# Nanobody swaps against a BrnT family toxin

The target is a bacterial BrnT family toxin.

Target sequence: MKFVWDEHKNQINIKKHGVSFDEAKEVFDGSPLVYFDVDSSLNEDRYIAIGFSGARLLAVAFVNRDAGTTRIISARKALKSEEKRYGRGY

Starting nanobody, numbered sequentially: QVKLEESGGGLVQAGGSLRLSCAASGSTSDIFMVGWFRQAPGKEREFVADILLKPDMRYYADSVKGRFTIYRDNYKNTVYLQMNSLKPEDTAVYYCNARSKPGNEQYWGQGTQVTVSS

Here is the predicted structure of the unmutated complex.
Amino acid sequence: MKFVWDEHKNQINIKKHGVSFDEAKEVFDGSPLVYFDVDSSLNEDRYIAIGFSGARLLAVAFVNRDAGTTRIISARKALKSEEKRYGRGY
Amino acid sequence: QVKLEESGGGLVQAGGSLRLSCAASGSTSDIFMVGWFRQAPGKEREFVADILLKPDMRYYADSVKGRFTIYRDNYKNTVYLQMNSLKPEDTAVYYCNARSKPGNEQYWGQGTQVTVSS
């Protein structure tokens, strides 16, 4: 699996959320809970992956690109509701 | 509406293999993720494996990594769980789960029994 992102957006995300996209990609090394992001899926299908990057639970917005490439759009700490869904596993 | 039918369960000796199938029918074009869960007697249902259908990401519980493989057949709307090196601890009812967009609706199959004898 390959990951791509806009480096300018990565720097904004670090400043805003305290999460780098390098940390965010670690979520995909585990077993993330994935759901469709209906509010953000206007021009393309966007998904949210809920999973751990080491010790903290993140929510990572991503889109799928051709050839097995994943584009990271944003990353933040998971909300309490997302933590509950993650604990359930579905 | 989506219907899921599991098949392929049965009785097998430890060290053996089984392949489970989850056939989806109905309004399947919006399904984005399919997975397998299992429930042993007296235990809670637990995650086994998931496949995100596009771009084909596959995830496994630690207890099954290296032994189980989830994959799909694009031509048959069917997801498979290949289970190798089976252990008595793998004995459970195995359930298929599908999620569809846009509302993240979930669908469950009826389950298929896997029994691993020593």

All structures and binding changes here come from computer predictions rather than measurements.

## Round 1: F32I/Y59E

The binder's F32, in CDR1, lay against target Y35, F36 and Y47, while its Y59, in CDR2, touched target S31 and P32. The F32I/Y59E variant was predicted to bind far less strongly than the starting design, the initial running best. No reliable complex emerged. Losing either aromatic ring could have been responsible.

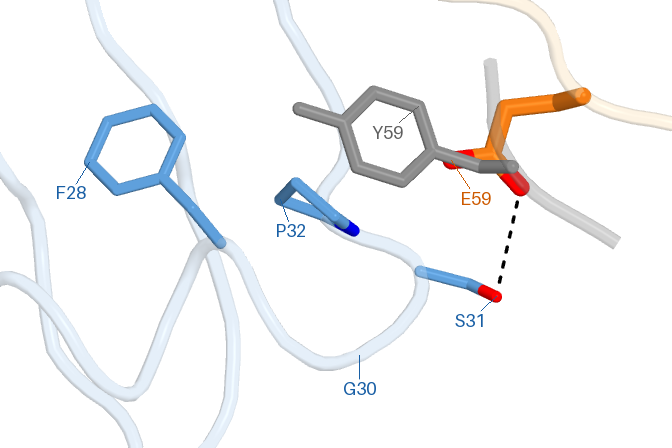
Y59E near target F28, G30, S31 and P32, with the old side chain gray, the new one orange and target residues blue. Here and below, any dashes link polar atoms that lie close in one sampled model; the text follows the consensus of the predictions, so the two can differ.

## Round 2: Y59W/N104M

Y59 was swapped along with CDR3's N104, which touched target Y35 and F36 and hydrogen-bonded to the F36 backbone. The modelled grip was about as tight as the running best's, so neither swap was kept. W59 added target V34 and a hydrogen bond to the target F28 backbone, while M104 retained only Y35. Gains and losses may have cancelled.

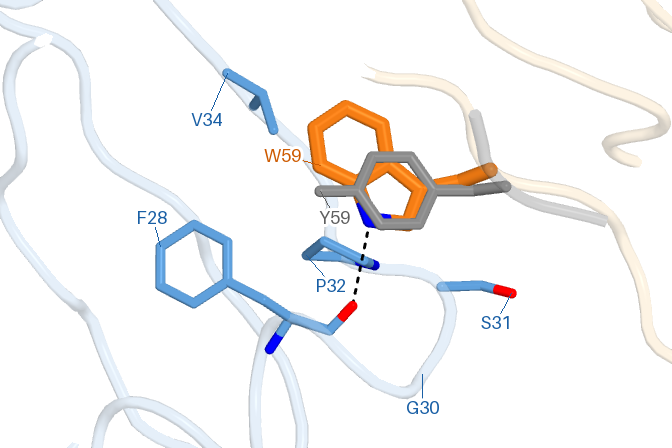
Y59W with target F28, G30, S31, P32 and V34.

## Round 3: K101M/P102I

Both CDR3 residues touched target F36, and K101 also formed a salt bridge with target D45. The computed outcome was strongly negative for binding, with no dependable pose. Removing the charge or loosening the proline-constrained loop could each explain it.

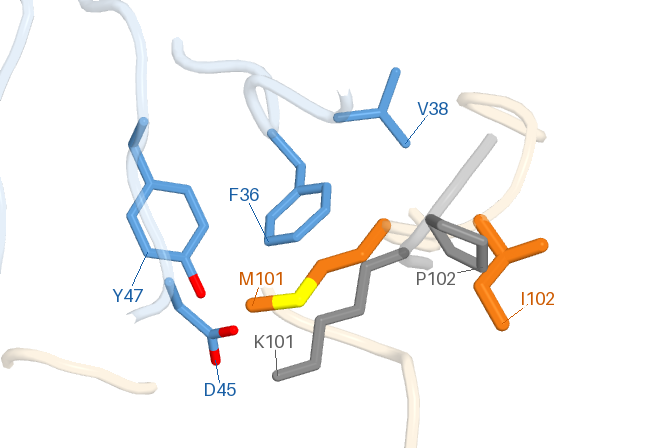
K101M/P102I laid onto the earlier design's pose, with target F36, V38, D45 and Y47.

## Round 4: N104P

This swap replaced only the asparagine bonded to the target F36 backbone. Predicted binding was much weaker than the running best's, and the complex could not be placed with confidence. Proline cannot donate a hydrogen bond and may also have distorted CDR3.

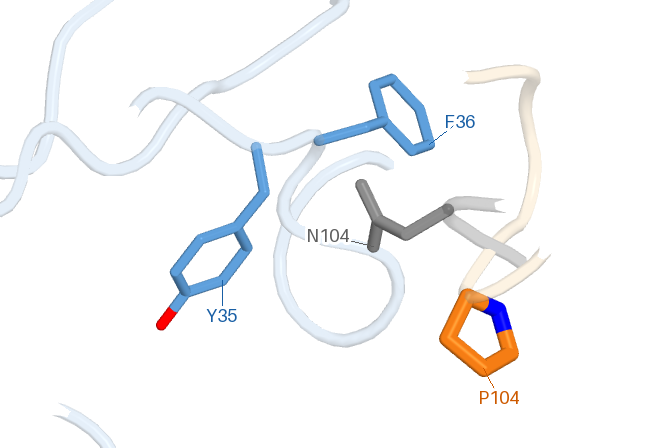
N104P beside target Y35 and F36.

## Round 5: N104V

Valine went into the same spot against target Y35 and F36. The binder was expected to grip far more loosely, and no trustworthy pose was found. Since the methionine variant had coped without the hydrogen bond, valine's branching near the backbone may have mattered too.

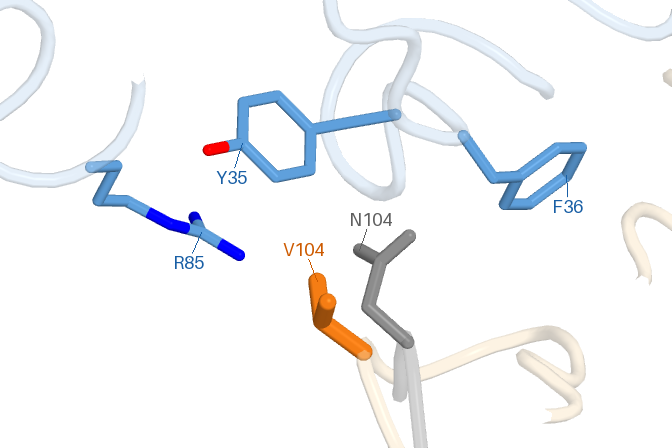
N104V with target Y35, F36 and R85.

## Round 6: N104Y

Next, an aromatic ring replaced N104 beside target Y35 and F36. The calculation came out heavily negative for binding and gave no convincing complex. A rigid ring may not fit where slender, flexible methionine could.

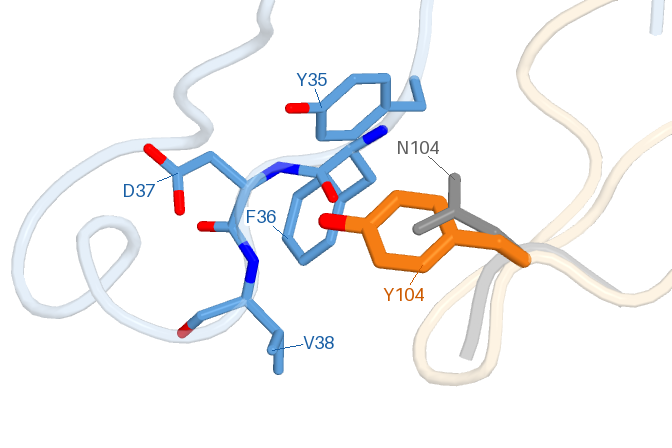
N104Y laid onto the earlier design's pose, with target Y35, F36, D37 and V38.

## Round 7: L52I/K101R

CDR2's L52 touched target F62, and K101 paired with target D45. This variant was predicted to bind about as strongly as the running best and was not kept. I52 contacted target V34 instead, while R101 preserved the salt bridge and the F36 contact. Binder Y59 gained a hydrogen bond to the target F28 backbone, but binder Y60 lost its backbone bond to target S31, suggesting an even trade.

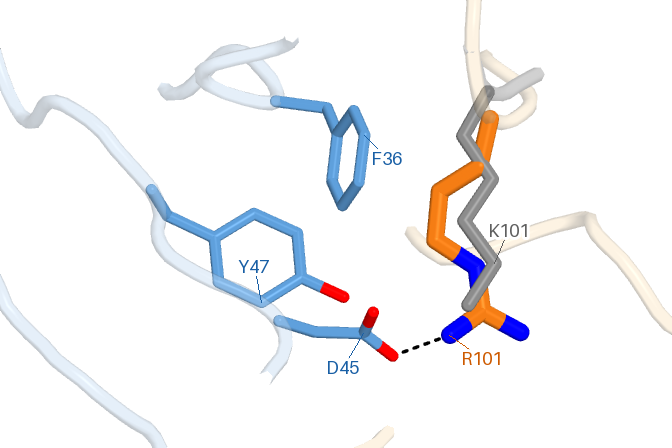
K101R with target F36, D45 and Y47.

## Round 8: F32Y

This added a hydroxyl to the ring resting on target Y35, F36 and Y47. The modelled grip was essentially unchanged, and the running best stayed. Y32 kept those neighbours and hydrogen-bonded to the target F36 backbone, while binder N104 lost touch with Y35. The ring apparently mattered more than the extra bond.

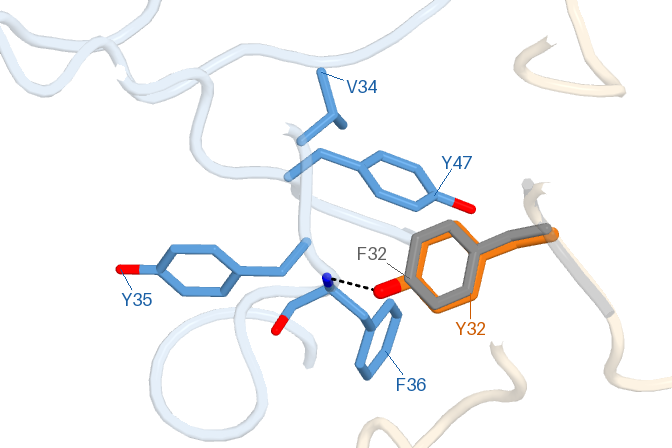
F32Y among target V34, Y35, F36 and Y47.

## Round 9: L52I

The leucine next to target F62 was now swapped alone. The computed effect on binding was positive, and L52I became the running best.

I52 again moved to target V34, which binder F32 also reached and binder M33 left. Y59 gained target G30 and the bond to the F28 backbone, and this time Y60 kept its bond. Isoleucine's shape probably seated CDR2 better. By comparison, K101R seems to have cancelled that benefit in round 7.

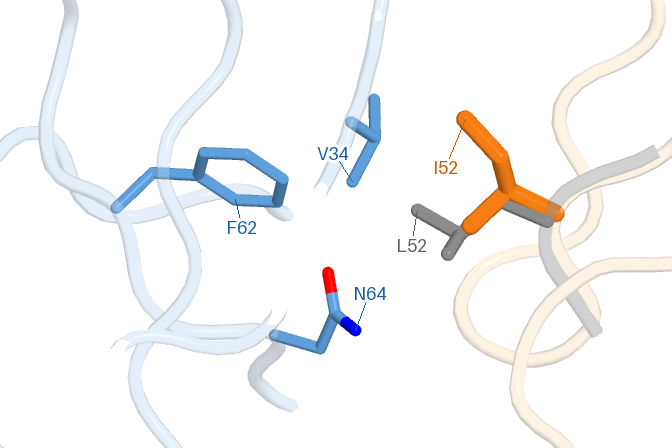
L52I with target V34, F62 and N64.

## Round 10: P55I/N104D

CDR2's P55 touched target N64, and N104 held the target F36 backbone. The variant was predicted to bind less strongly than the running best and was dropped.

I55 still met N64, but D104 abandoned Y35 and F36 for a salt bridge with target R85. Binder K54 traded its backbone bond to N64 for a salt bridge with target D45. The new charge pairs may not have repaid the lost contacts, though neither swap was isolated.

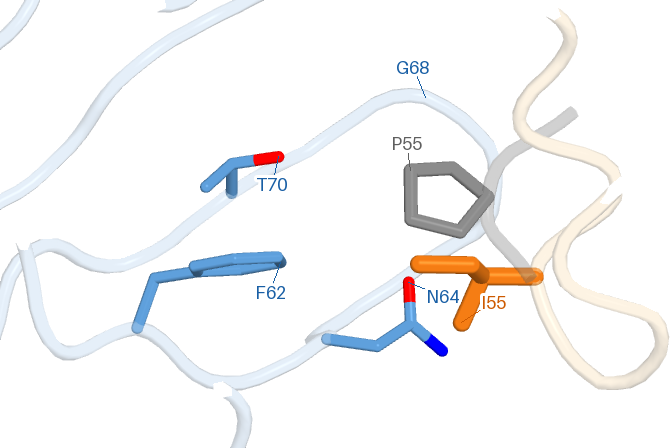
P55I with target F62, N64, G68 and T70.

## Round 11: Y59F/G103N

Y59 touched target G30, S31 and P32 and bonded to the F28 backbone, whereas CDR3's G103 had no lasting target contact. With both swaps, the binder was expected to grip more tightly, and it became the running best.

F59 settled against target F28 and P32, a nonpolar patch that plausibly suits a ring without a hydroxyl. N103 made no persistent contact but could have influenced loop shape, so the credit remains unassigned.

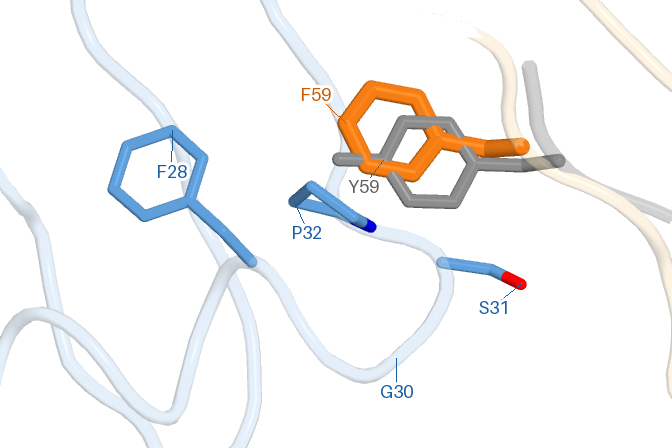
Y59F with target F28, G30, S31 and P32.

## Round 12: F59L/N104L

Leucines replaced the ring on target F28 and P32 and the asparagine on target Y35 and F36. The computed result was sharply negative for binding, without a credible pose. Leucine may have covered too little at 59, fitted poorly at 104, or both.

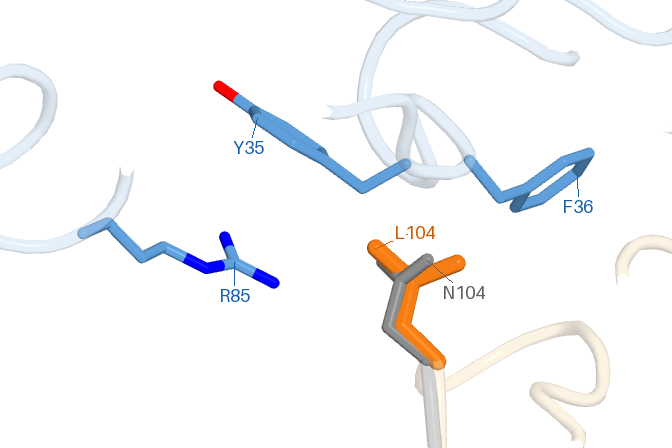
N104L laid onto the earlier design's pose, with target Y35, F36 and R85.

## Round 13: M33K/P55I

CDR1's M33 no longer made consistent target contact, and P55 sat against target N64. This variant was predicted to bind more strongly and took over as the running best.

K33 hydrogen-bonded to the backbone of target V34, and I55 and I52 both reached target Y47. Binder K54 gained a salt bridge to target D45, while binder P102 left target F36. Either the new polar bonds or the added nonpolar contact could have helped. The result also casts suspicion on N104D in round 10.

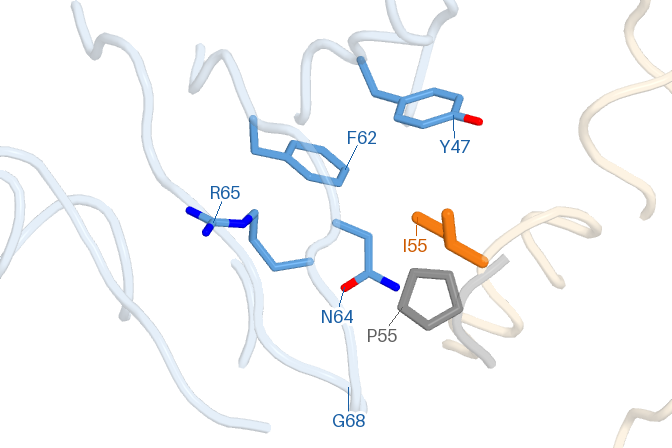
P55I with target Y47, F62, N64, R65 and G68.

## Round 14: M57N

CDR2's M57 lay against target M1, F28 and F62. After the swap, the modelled grip was far looser than the running best's. N57 retained only M1. A short polar side chain probably could not fill this hydrophobic site.

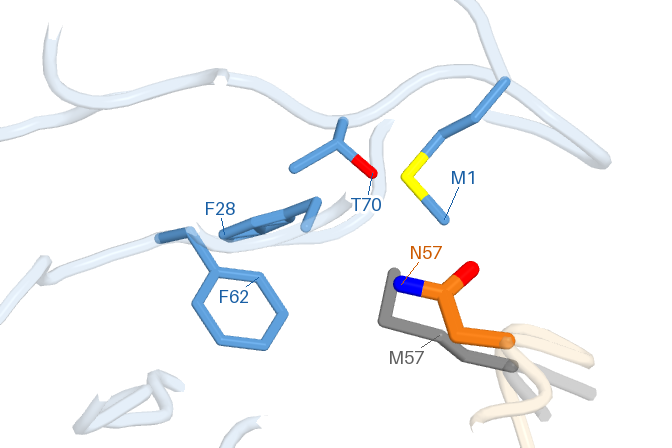
M57N with target M1, F28, F62 and T70.

## Round 15: F32S/K101R

F32 covered target Y35, F36 and Y47, while K101 engaged target F36 and D45. The computed outcome was strongly negative for binding. R101 kept both partners, but S32 had no stable contact. The missing ring is the likelier main cause, although arginine may have contributed.

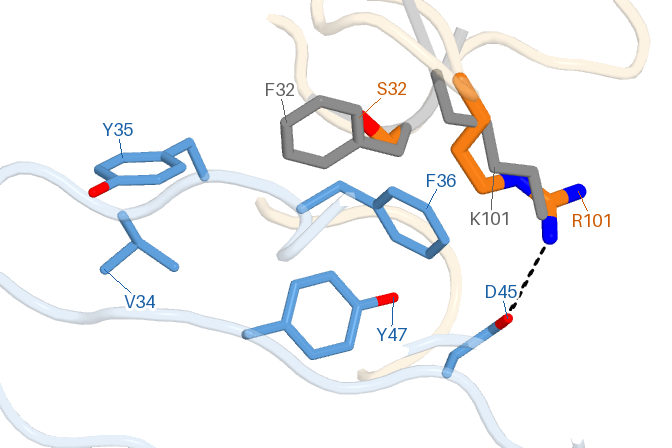
F32S/K101R with target V34, Y35, F36, D45 and Y47.

## Round 16: I55P/F59Y

These swaps restored the starting residues where I55 touched target Y47 and N64 and F59 touched target F28 and P32. Predicted binding was far weaker than the running best's.

P55 kept only N64, and Y59 shifted off F28 toward target G30 and S31. Binder I52 lost Y47, and binder K54 exchanged its D45 salt bridge for the old bond to N64. At least one of I55 and F59 therefore seems important.

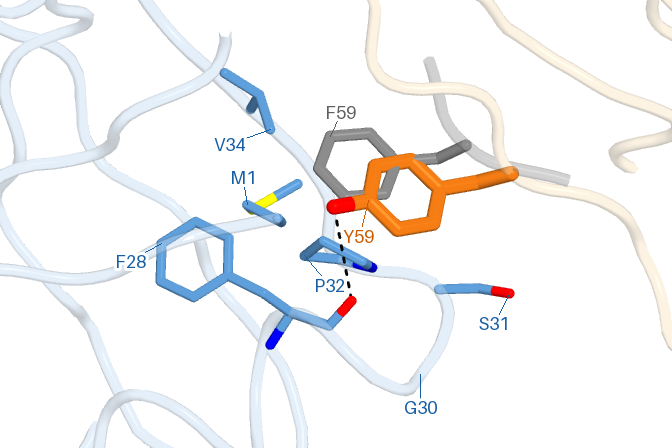
F59Y with target M1, F28, G30, S31, P32 and V34.

## Round 17: F32P/I52E

F32 rested on target Y35, F36 and Y47, with I52 on target V34 and Y47. The binder was expected to grip much more loosely, and no reliable arrangement emerged. Proline removed the ring and glutamate put a charge against a largely nonpolar surface, either of which could have been costly.

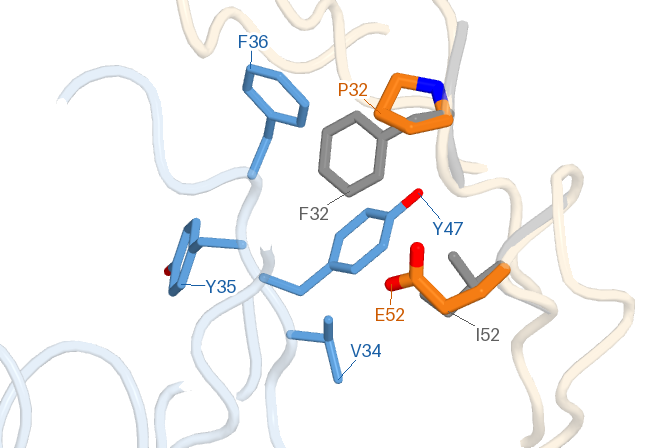
F32P/I52E laid onto the earlier design's pose, with target V34, Y35, F36 and Y47.

## Round 18: F32L/I55L

Leucines replaced F32, on target Y35, F36 and Y47, and I55, on target Y47 and N64. The computed effect on binding was strongly negative. L32 lost Y35, and although L55 added target F62, binder I52 lost Y47. Hydrophobicity alone apparently could not substitute for shape at one or both positions.

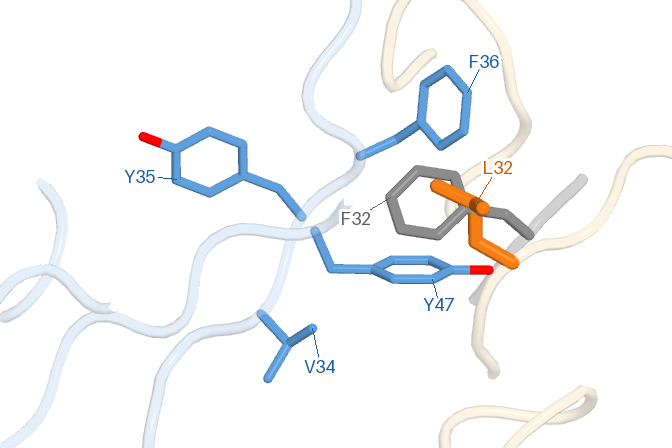
F32L with target V34, Y35, F36 and Y47.

## What this target wants

The overall best came from round 13 and carried M33K/L52I/P55I/Y59F/G103N. It was predicted to bind far better than the starting design, with a confidently modelled interface.

Final sequence: QVKLEESGGGLVQAGGSLRLSCAASGSTSDIFKVGWFRQAPGKEREFVADIILKIDMRFYADSVKGRFTIYRDNYKNTVYLQMNSLKPEDTAVYYCNARSKPNNEQYWGQGTQVTVSS

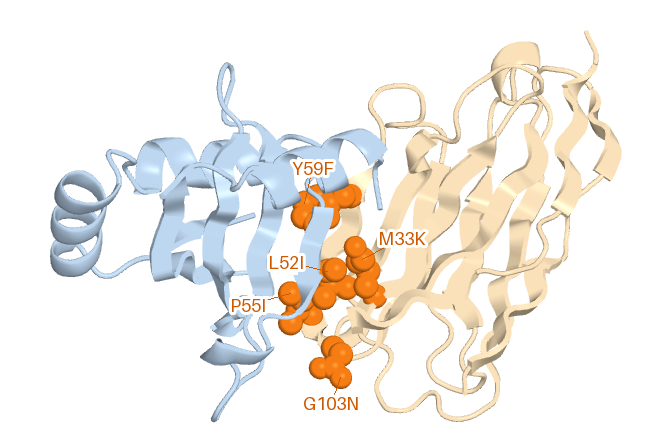
The final complex, with the target pale blue, the binder pale orange and side chains that differ from the start as orange spheres.

The predictions favor an aromatic residue at binder position 32, against target Y35, F36 and Y47. Every non-aromatic replacement fared badly, though always alongside another swap. In CDR2 they favor nonpolar side chains: I52 on target V34 and Y47, I55 on Y47 and N64, M57 on M1, F28 and F62, and F59 on F28 and P32. Single swaps support I52 and M57, while the case for I55 and F59 rests on pairs.

The favored polar contacts are binder K33 to the target V34 backbone, binder K54 and K101 to target D45, and binder N104 to the target F36 backbone. Framework residues F37, R45 and W108 of the binder also met target Y90, but were never varied.

The predictions argue against proline, valine or tyrosine at 104 and asparagine at 57. More tentatively, they disfavor aspartate or leucine at 104, arginine at 101, and acidic residues at 52 or 59.